The target was the HicB-like antitoxin of toxin-antitoxin system domain-containing protein, from bacteria.

Target sequence: MFRFTYPAKLSPERKDGGYVVTFRDLPEAITQGDSIKEALSEAEGALQAAIEGRIEDNMDVPAPSEPRRGERPVATPVTTALKAAVYLTLREEGISKSELARRMNVNEKEARRMLNPKHPTKVPTLERALAALGRRAEVEVR

Starting minibinder sequence: MEEYINLKDLSEEKKLKIARKIRRVLKKEGEKSNKEMTEFFRYLATGSESAKERYPDYFEKFADLLEEVLEEA

Predicted complex (target, then binder):
């Protein structure tokens, strides 16, 4: 089971105001906003970019830690979370992009494009990829 | 991987200071998001060449800012 909601720490900046956001699970996901609202919006973007960057670099994407007191939950945007789930399933099971393409009855270029974090893959395509891998996404809205 | 300090070796205080300095640069240049900052920190955390090359002009500015932060007592 993969989850993509990560705890974030918002650290107030006393001299100039605003907040710096850090993620214990994704150290590269550091950002800043002038208000709590802006900081959380920037945190979503930083989280997305960190996960996409790790996929691009063929790195592990760690599971979210349990939140500590005072940390704020930040959900990864849905399409990035689905792409990460496909990526991590291939990684865990040792399944190649060519094999995924074969299971989906698409060419390998289409499979590579789907796993390219810069490509805006549609949700139905990611759902088909997960189904080909024996996975099913479930959605919770809070 | 190339010569920059690994992000894990920076104190939380220094991470906050460099993030604030970088955000001021991005705002002055009219950037609407912090994606350039994220790529800089991704390079510092992972050594990624693609992150280093994504925003080369900003990377050099951010590297200079980091050196300033590291030289402060």
């Amino acid at each position: 089971m993969f989850r993509f909601t990560y705890p974030a720490k918002l650290s107030p900046e006393r001299k100039d105001g605003g907040y710096v956001v850090t993620f214990r699970d994704l150290p590269e996901a550091i950002t800043q906003g002038d208000s709590i609202k802006e900081a959380l919006s920037e945190a979503e973007g930083a989280l997305q970019a960190a996960i996409e960057g790790r996929i691009e670099d063929n790195m592990d994407v760690p599971a979210p830690s349990e939140p500590r007191r005072g940390e704020r939950p930040v959900a990864t945007p849905v399409t990035t979370a689905l792409k990460a789930a496909v990526y991590l399933t291939l990684r865990e099971e040792g399944i190649s992009k060519s094999e995924l393409a074969r299971r989906m009855n698409v060419n390998e270029k289409e499979a590579r494009r789907m796993l390219n974090p810069k490509h805006p893959t549609k949700v139905p395509t990611l759902e088909r990829a997960l189904a080909a891998l024996g996975r099913r996404a479930e959605v919770e809205v809070r | 991987m190339e010569e920059y300090i690994n992000l894990k070796d920076l104190s939380e205080e220094k991470k906050l200071k460099i993030a604030r300095k970088i955000r001021r640069v991005l705002k002055k240049e009219g950037e609407k998001s912090n994606k350039e900052m994220t790529e800089f920190f991704r390079y510092l955390a992972t050594g990624s060449e693609s992150a280093k090359e994504r925003y080369p002009d900003y990377f050099e500015k951010f590297a200079d800012l980091l050196e300033e932060v590291l030289e402060e007592a």

All structures and effects described here came from comparing computed models, and none was measured.

## Mutant 1: L7M and R42N

Binder loop residue L7 lay against target P27 and I30. Binder R42, in helix 2, touched target E28, hydrogen-bonded to the G53 backbone and formed salt bridges with E56 and D57. With L7M and R42N built in, the binder was predicted to be a far looser partner. No reliable binding mode emerged. A short, neutral asparagine cannot replace arginine's salt bridges, a plausible cause, although L7M may have contributed.

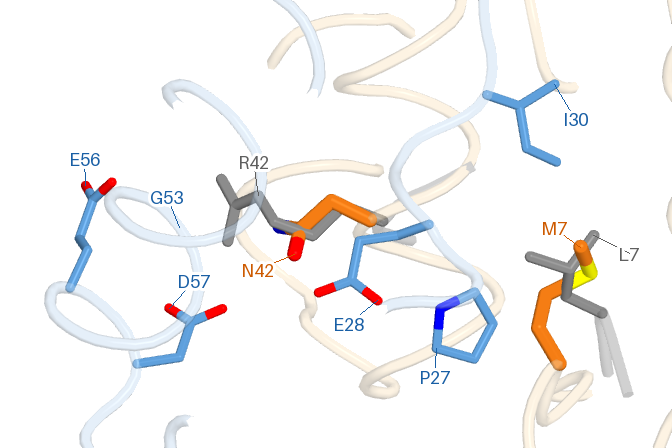
R42N and L7M near target P27, E28, I30, G53, E56 and D57, with old side chains gray, new ones orange and target residues blue. Throughout, dashed lines are the polar contacts of just the one model drawn; the text goes by what most predictions agree on, which may be fewer bonds.

## Mutant 2: R20K

Binder R20, in helix 1, rested on target E13 and formed a salt bridge with it. R20K rendered the binder less potent than the working design in the prediction. Lysine kept both interactions, but binder L7 and K15 lost contact with target I30. Preserving the charge was apparently not enough to preserve packing elsewhere.

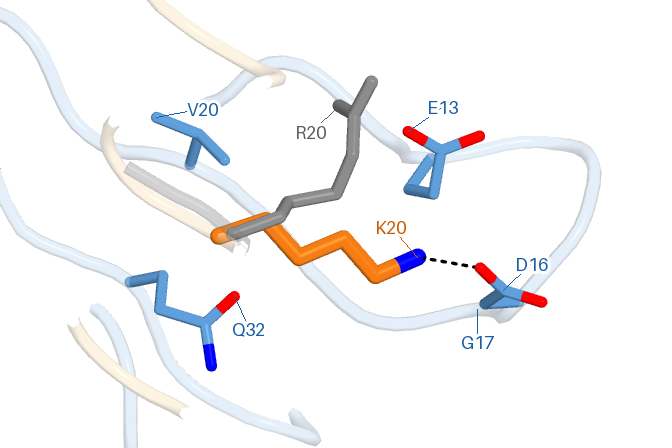
R20K with target E13, D16, G17, V20 and Q32.

## Mutant 3: L7F and R24N

Binder L7 contacted target P27 and I30, while R24 in helix 1 formed a salt bridge with target D16. Predicted affinity after L7F and R24N was reduced. Phenylalanine retained both of leucine's partners, whereas asparagine made no lasting contact. The missing charge pair may have been responsible, but the mutations were not separated.

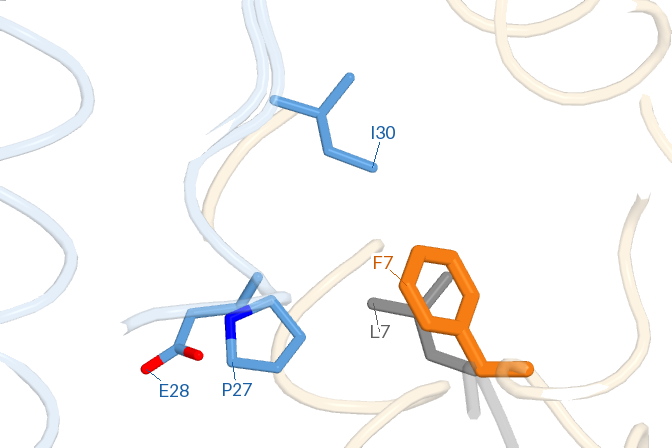
L7F with target P27, E28 and I30.

## Mutant 4: L7Y

Binder L7, lying on target P27 and I30, was replaced alone by tyrosine. The L7Y variant was predicted to bind worse. Tyrosine kept only I30, which binder K15 no longer reached, although binder M37 gained contact with I30 and R23 paired with target D34. The large, hydroxyl-bearing ring probably fitted this nonpolar patch less well than leucine.

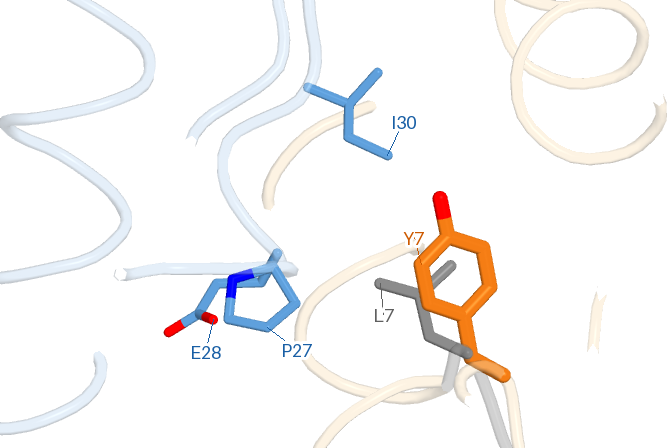
L7Y with target P27, E28 and I30.

## Mutant 5: K27R

Binder K27, in helix 1, formed a salt bridge with target D34. Introducing K27R gave the target a looser predicted partner. Arginine carried the same charge but found no stable contact, suggesting that its longer side chain and flat tip were less well placed for ion pairing.

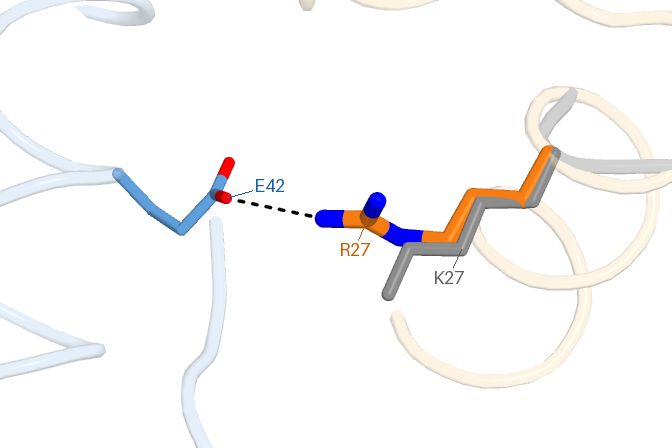
K27R near target E42, with the old binder superimposed on the new pose.

## Mutant 6: K32L

Binder loop residue K32 only grazed target E42. K32L made the binder far less potent in the model. Leucine made no persistent contact, binder L7 lost target I30, and binder R23 exchanged target E38 for D34. Binder E12 gained a hydrogen bond to target T22. So marginal an original contact did not readily explain the large effect.

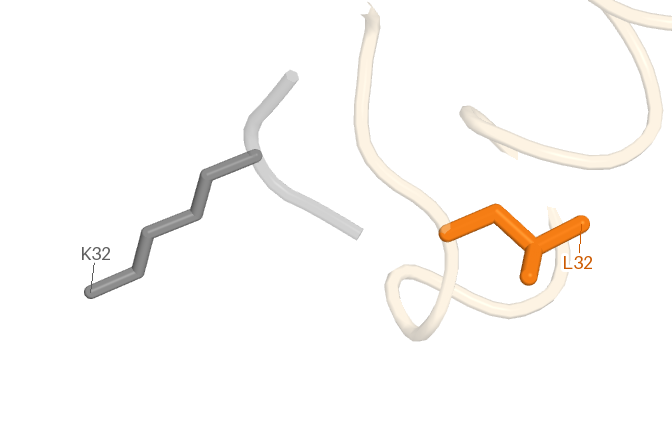
K32L, with the old binder superimposed on the new pose and no target residue near enough to draw.

## Mutant 7: T38V

Binder T38, in helix 2, touched target A49. Computed affinity after T38V was improved, and the mutation entered the working design. Valine contacted target E28 and the helical alanines A46, A49 and A50. Replacing threonine's hydroxyl with a methyl group probably suited this nonpolar surface while adding little bulk. Elsewhere, binder R20 switched its salt bridge from target E13 to D34, and binder N34 lost its hydrogen bond to target T31.

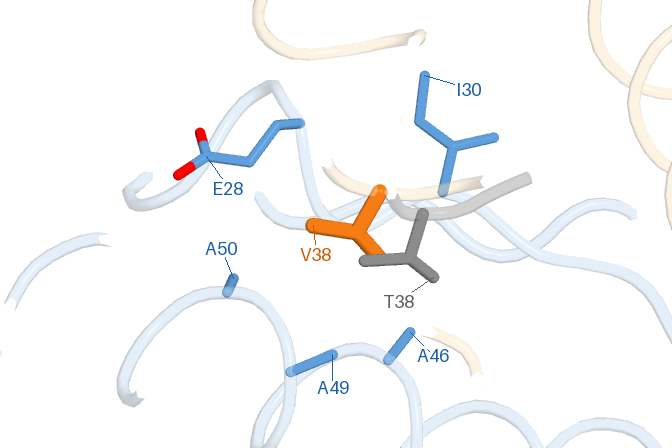
T38V with target E28, I30, A46, A49 and A50.

## Mutant 8: K27R and S50L

In the updated working design, binder K27 only brushed target E38, and S50 in helix 3 only brushed target D57. The K27R/S50L variant was predicted to bind far worse. It could not be placed on the target with confidence. Leucine may have been a poor neighbor for the D57 carboxylate, but K27R had already been unfavorable alone, so the cause remained uncertain.

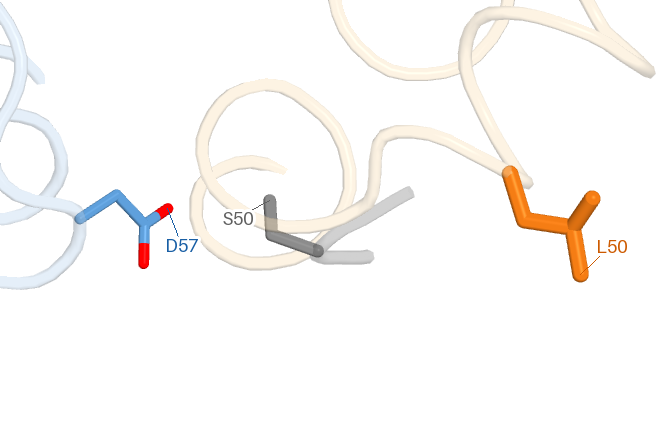
S50L near target D57, with the variant superimposed on the earlier pose.

## Mutant 9: E12D and L16F

In binder helix 1, E12 formed a salt bridge with target K9 and a hydrogen bond with S11, while L16 contacted target E13, V20 and Q32. With E12D and L16F, the binder became a tighter predicted partner, and both mutations were carried forward. Aspartate kept both polar interactions and also touched V20. Phenylalanine added target G18 and Y19 to leucine's contacts. Its broad ring may have covered the target's strands more fully, although neither mutation could be credited alone.

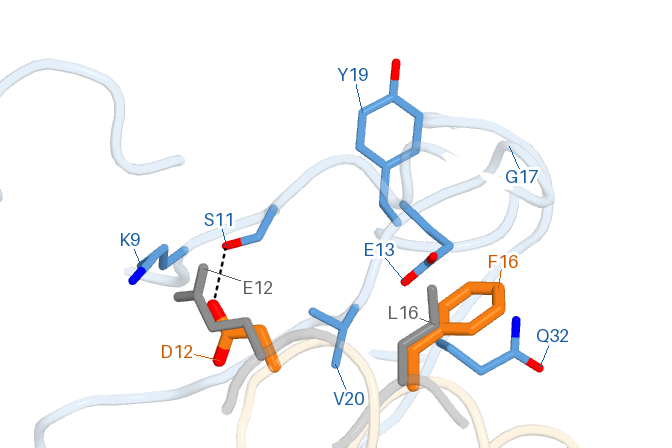
L16F and E12D with target K9, S11, E13, G17, Y19, V20 and Q32.

## Mutant 10: K15M

Binder K15, in helix 1, leaned on target I30. K15M left the binder far less potent than the working design, according to the prediction. No dependable pose was obtained. Methionine would ordinarily suit an isoleucine neighbor, so that contact did not explain the result; lysine's charge may have mattered.

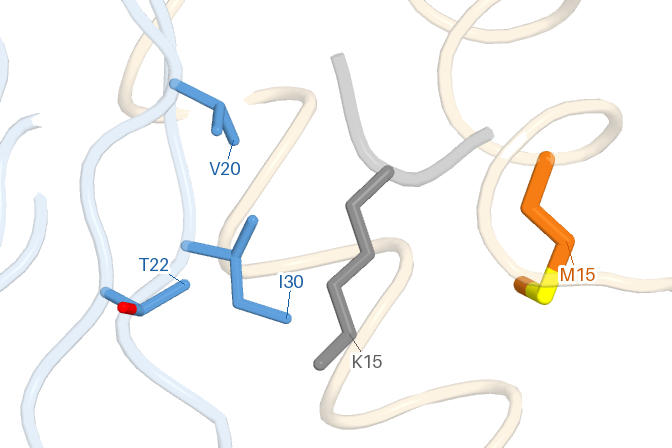
K15M near target V20, T22 and I30, with the variant superimposed on the earlier pose.

## Mutant 11: A19F and F41Y

Binder A19 in helix 1 sat against target T31 and Q32, and F41 in helix 2 against target E28 and I30. Modelled affinity after A19F and F41Y was greatly reduced. Both new residues kept those partners, and F19 also reached I30. However, binder L7 lost I30 and D12 lost target S11 and V20, while binder R20 and N34 gained polar contacts. Added bulk around I30 may have displaced neighboring side chains, with either mutation contributing.

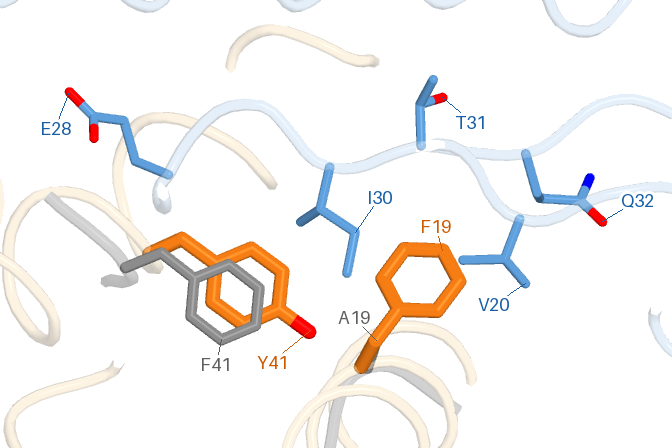
A19F and F41Y near target V20, E28, I30, T31 and Q32, with the old binder superimposed on the new pose.

## Mutant 12: L7V and R54E

Binder L7 touched target P27 and I30, and binder R54 in helix 3 formed salt bridges with target E56 and D57. The L7V/R54E variant was expected to bind far worse. Its position on the target was unresolved. Glutamate facing two acidic residues would probably turn attraction into repulsion, and the shorter valine may also have weakened packing.

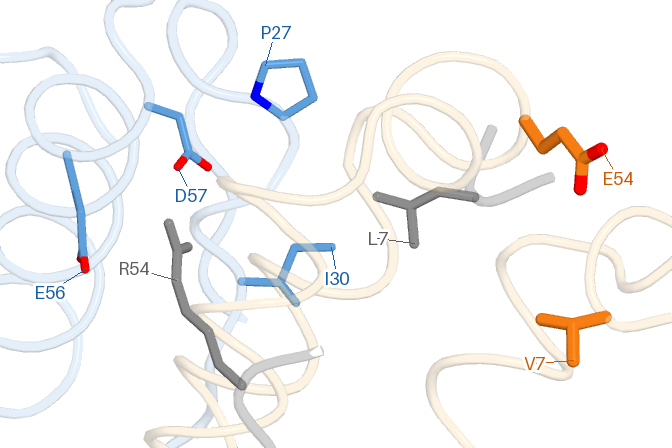
L7V and R54E near target P27, I30, E56 and D57, with the variant superimposed on the earlier pose.

## Mutant 13: A19R and E39D

Binder A19 contacted target T31 and Q32, while E39 in helix 2 lay near the like-charged target D57. Engineering in A19R and E39D produced a far looser predicted partner. No convincing complex formed in the model. Aspartate retained the negative charge, and arginine, like phenylalanine earlier, may have been too large for position 19. Neither enlargement was tested alone.

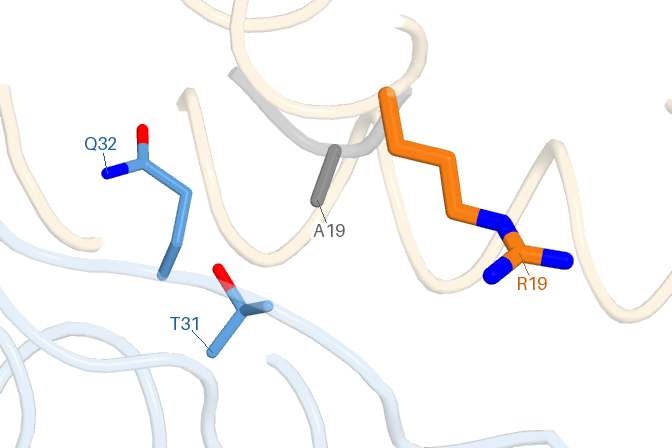
A19R near target T31 and Q32, with the variant superimposed on the earlier pose.

## Mutant 14: E2S and Y58K

Neither binder E2, in a loop, nor Y58, in helix 4, made sustained contact with the target. E2S and Y58K rendered the binder more potent in the prediction, and both joined the working design. The new residues also stayed clear of the target. Elsewhere, binder K27 paired with target E38, N34 hydrogen-bonded to T31 and K35 touched A49, while binder D12 and F16 shed some contacts. The effect was presumably indirect, perhaps through a more positive net charge facing an acidic surface.

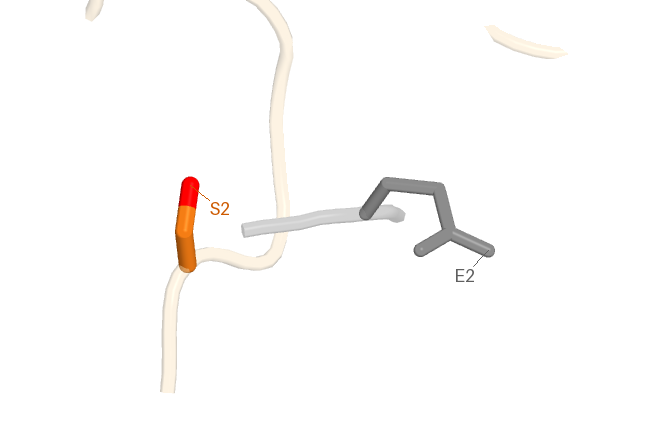
E2S, with the old binder superimposed on the new pose and no target residue near enough to draw.

## Mutant 15: L7Y

Binder L7 still lay on target P27 and I30 when tyrosine was tried in this background. Predicted affinity after L7Y was sharply reduced. Tyrosine scarcely reached either residue, and binder N34 lost target G45, although binder R23 and R42 gained packing against target Q32 and G53, respectively. As in mutant 4, the ring appeared to fit this patch poorly.

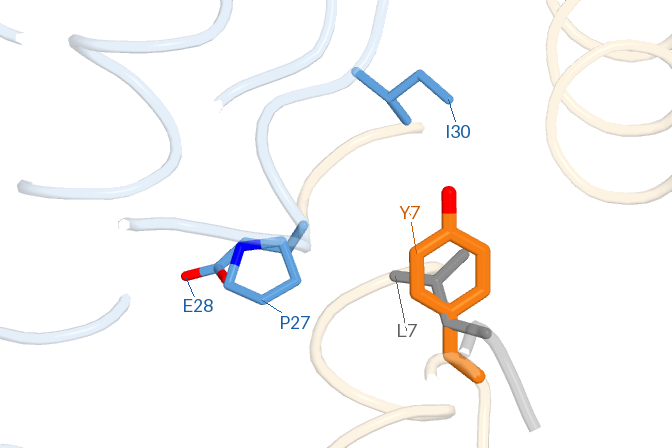
L7Y with target P27, E28 and I30.

## Mutant 16: K27R

Binder K27 now formed a salt bridge with target E38. The K27R variant was predicted to bind about as well as the working design, which was kept unchanged. Arginine again made no stable contact. However, binder R20 gained a salt bridge to target D16 and R23 gained hydrogen bonds to target Q32, which may have supplied compensation absent from mutant 5.

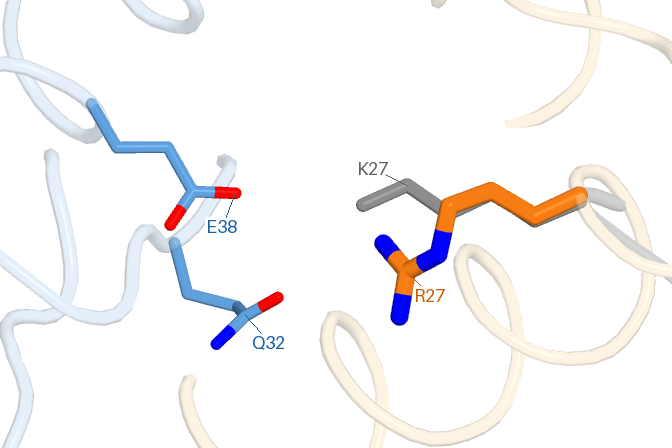
K27R with target Q32 and E38.

## Mutant 17: D12N and R54I

Binder D12 formed a salt bridge with target K9, and binder R54 did so with target E56 and D57. With D12N and R54I installed, the binder was a looser predicted partner. Asparagine hydrogen-bonded to target S11 and touched V20, while isoleucine made no lasting contact. Binder R20 moved from target D34 to D16, and binder N34 and K35 lost target T31 and A49, respectively. Removing charge pairs at both sites was the likely cause, though their shares were unknown.

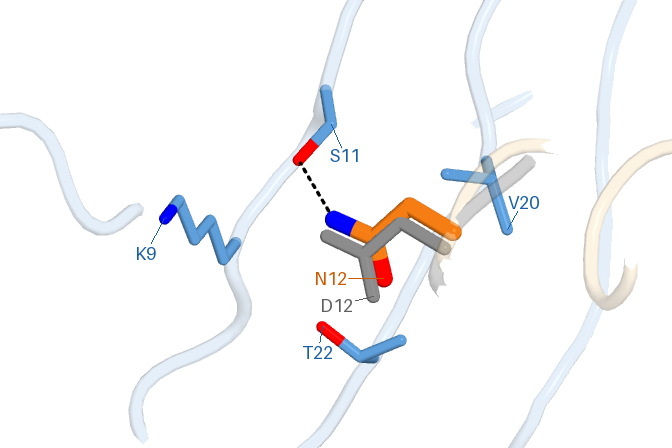
D12N with target K9, S11, V20 and T22.

## Final design

The best design overall was mutant 14, carrying E2S, E12D, L16F, T38V and Y58K. It was predicted to bind far better than the starting binder, with a confidently modelled interface.

Final sequence: MSEYINLKDLSDEKKFKIARKIRRVLKKEGEKSNKEMVEFFRYLATGSESAKERYPDKFEKFADLLEEVLEEA

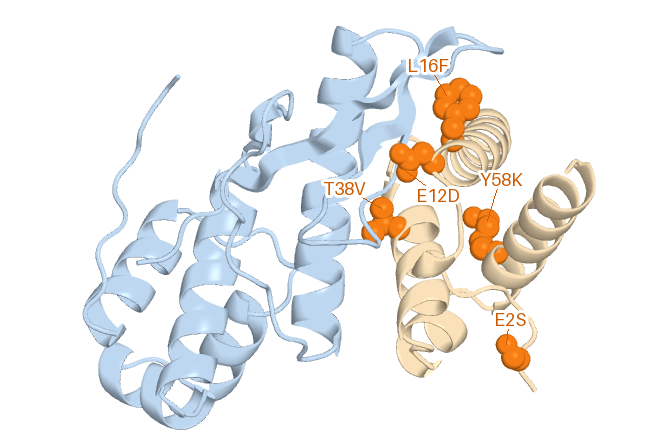
The final complex, with the target pale blue, the binder pale orange and side chains differing from the start as orange spheres.

## Preferences of the target

The predictions favored nonpolar side chains matched in size to each patch. Binder V38 against target A46, A49 and A50 was the only gain traced to a single mutation. Leucine at binder position 7 suited target P27 and I30, with K15 and F41 also resting on I30. Phenylalanine at 16 covered the strands around target V20, and a small alanine at 19 sat against target T31.

Around these contacts, the models favored complementary charges: an acidic residue at binder position 12 for target K9, arginines at 42 and 54 for the target's E56/D57 patch, and R20, R23 and K27 for target D34, E42 and E38, respectively. Binder N34 and S48 added hydrogen bonds.

The predictions argued against tyrosine at binder position 7, nonpolar replacements for K15 or K32, and lysine at 20. Arginine at 27 brought no predicted benefit. Large residues at 19 and loss of positive charge at 24, 42 or 54 also appeared best avoided, although that evidence came only from double mutants.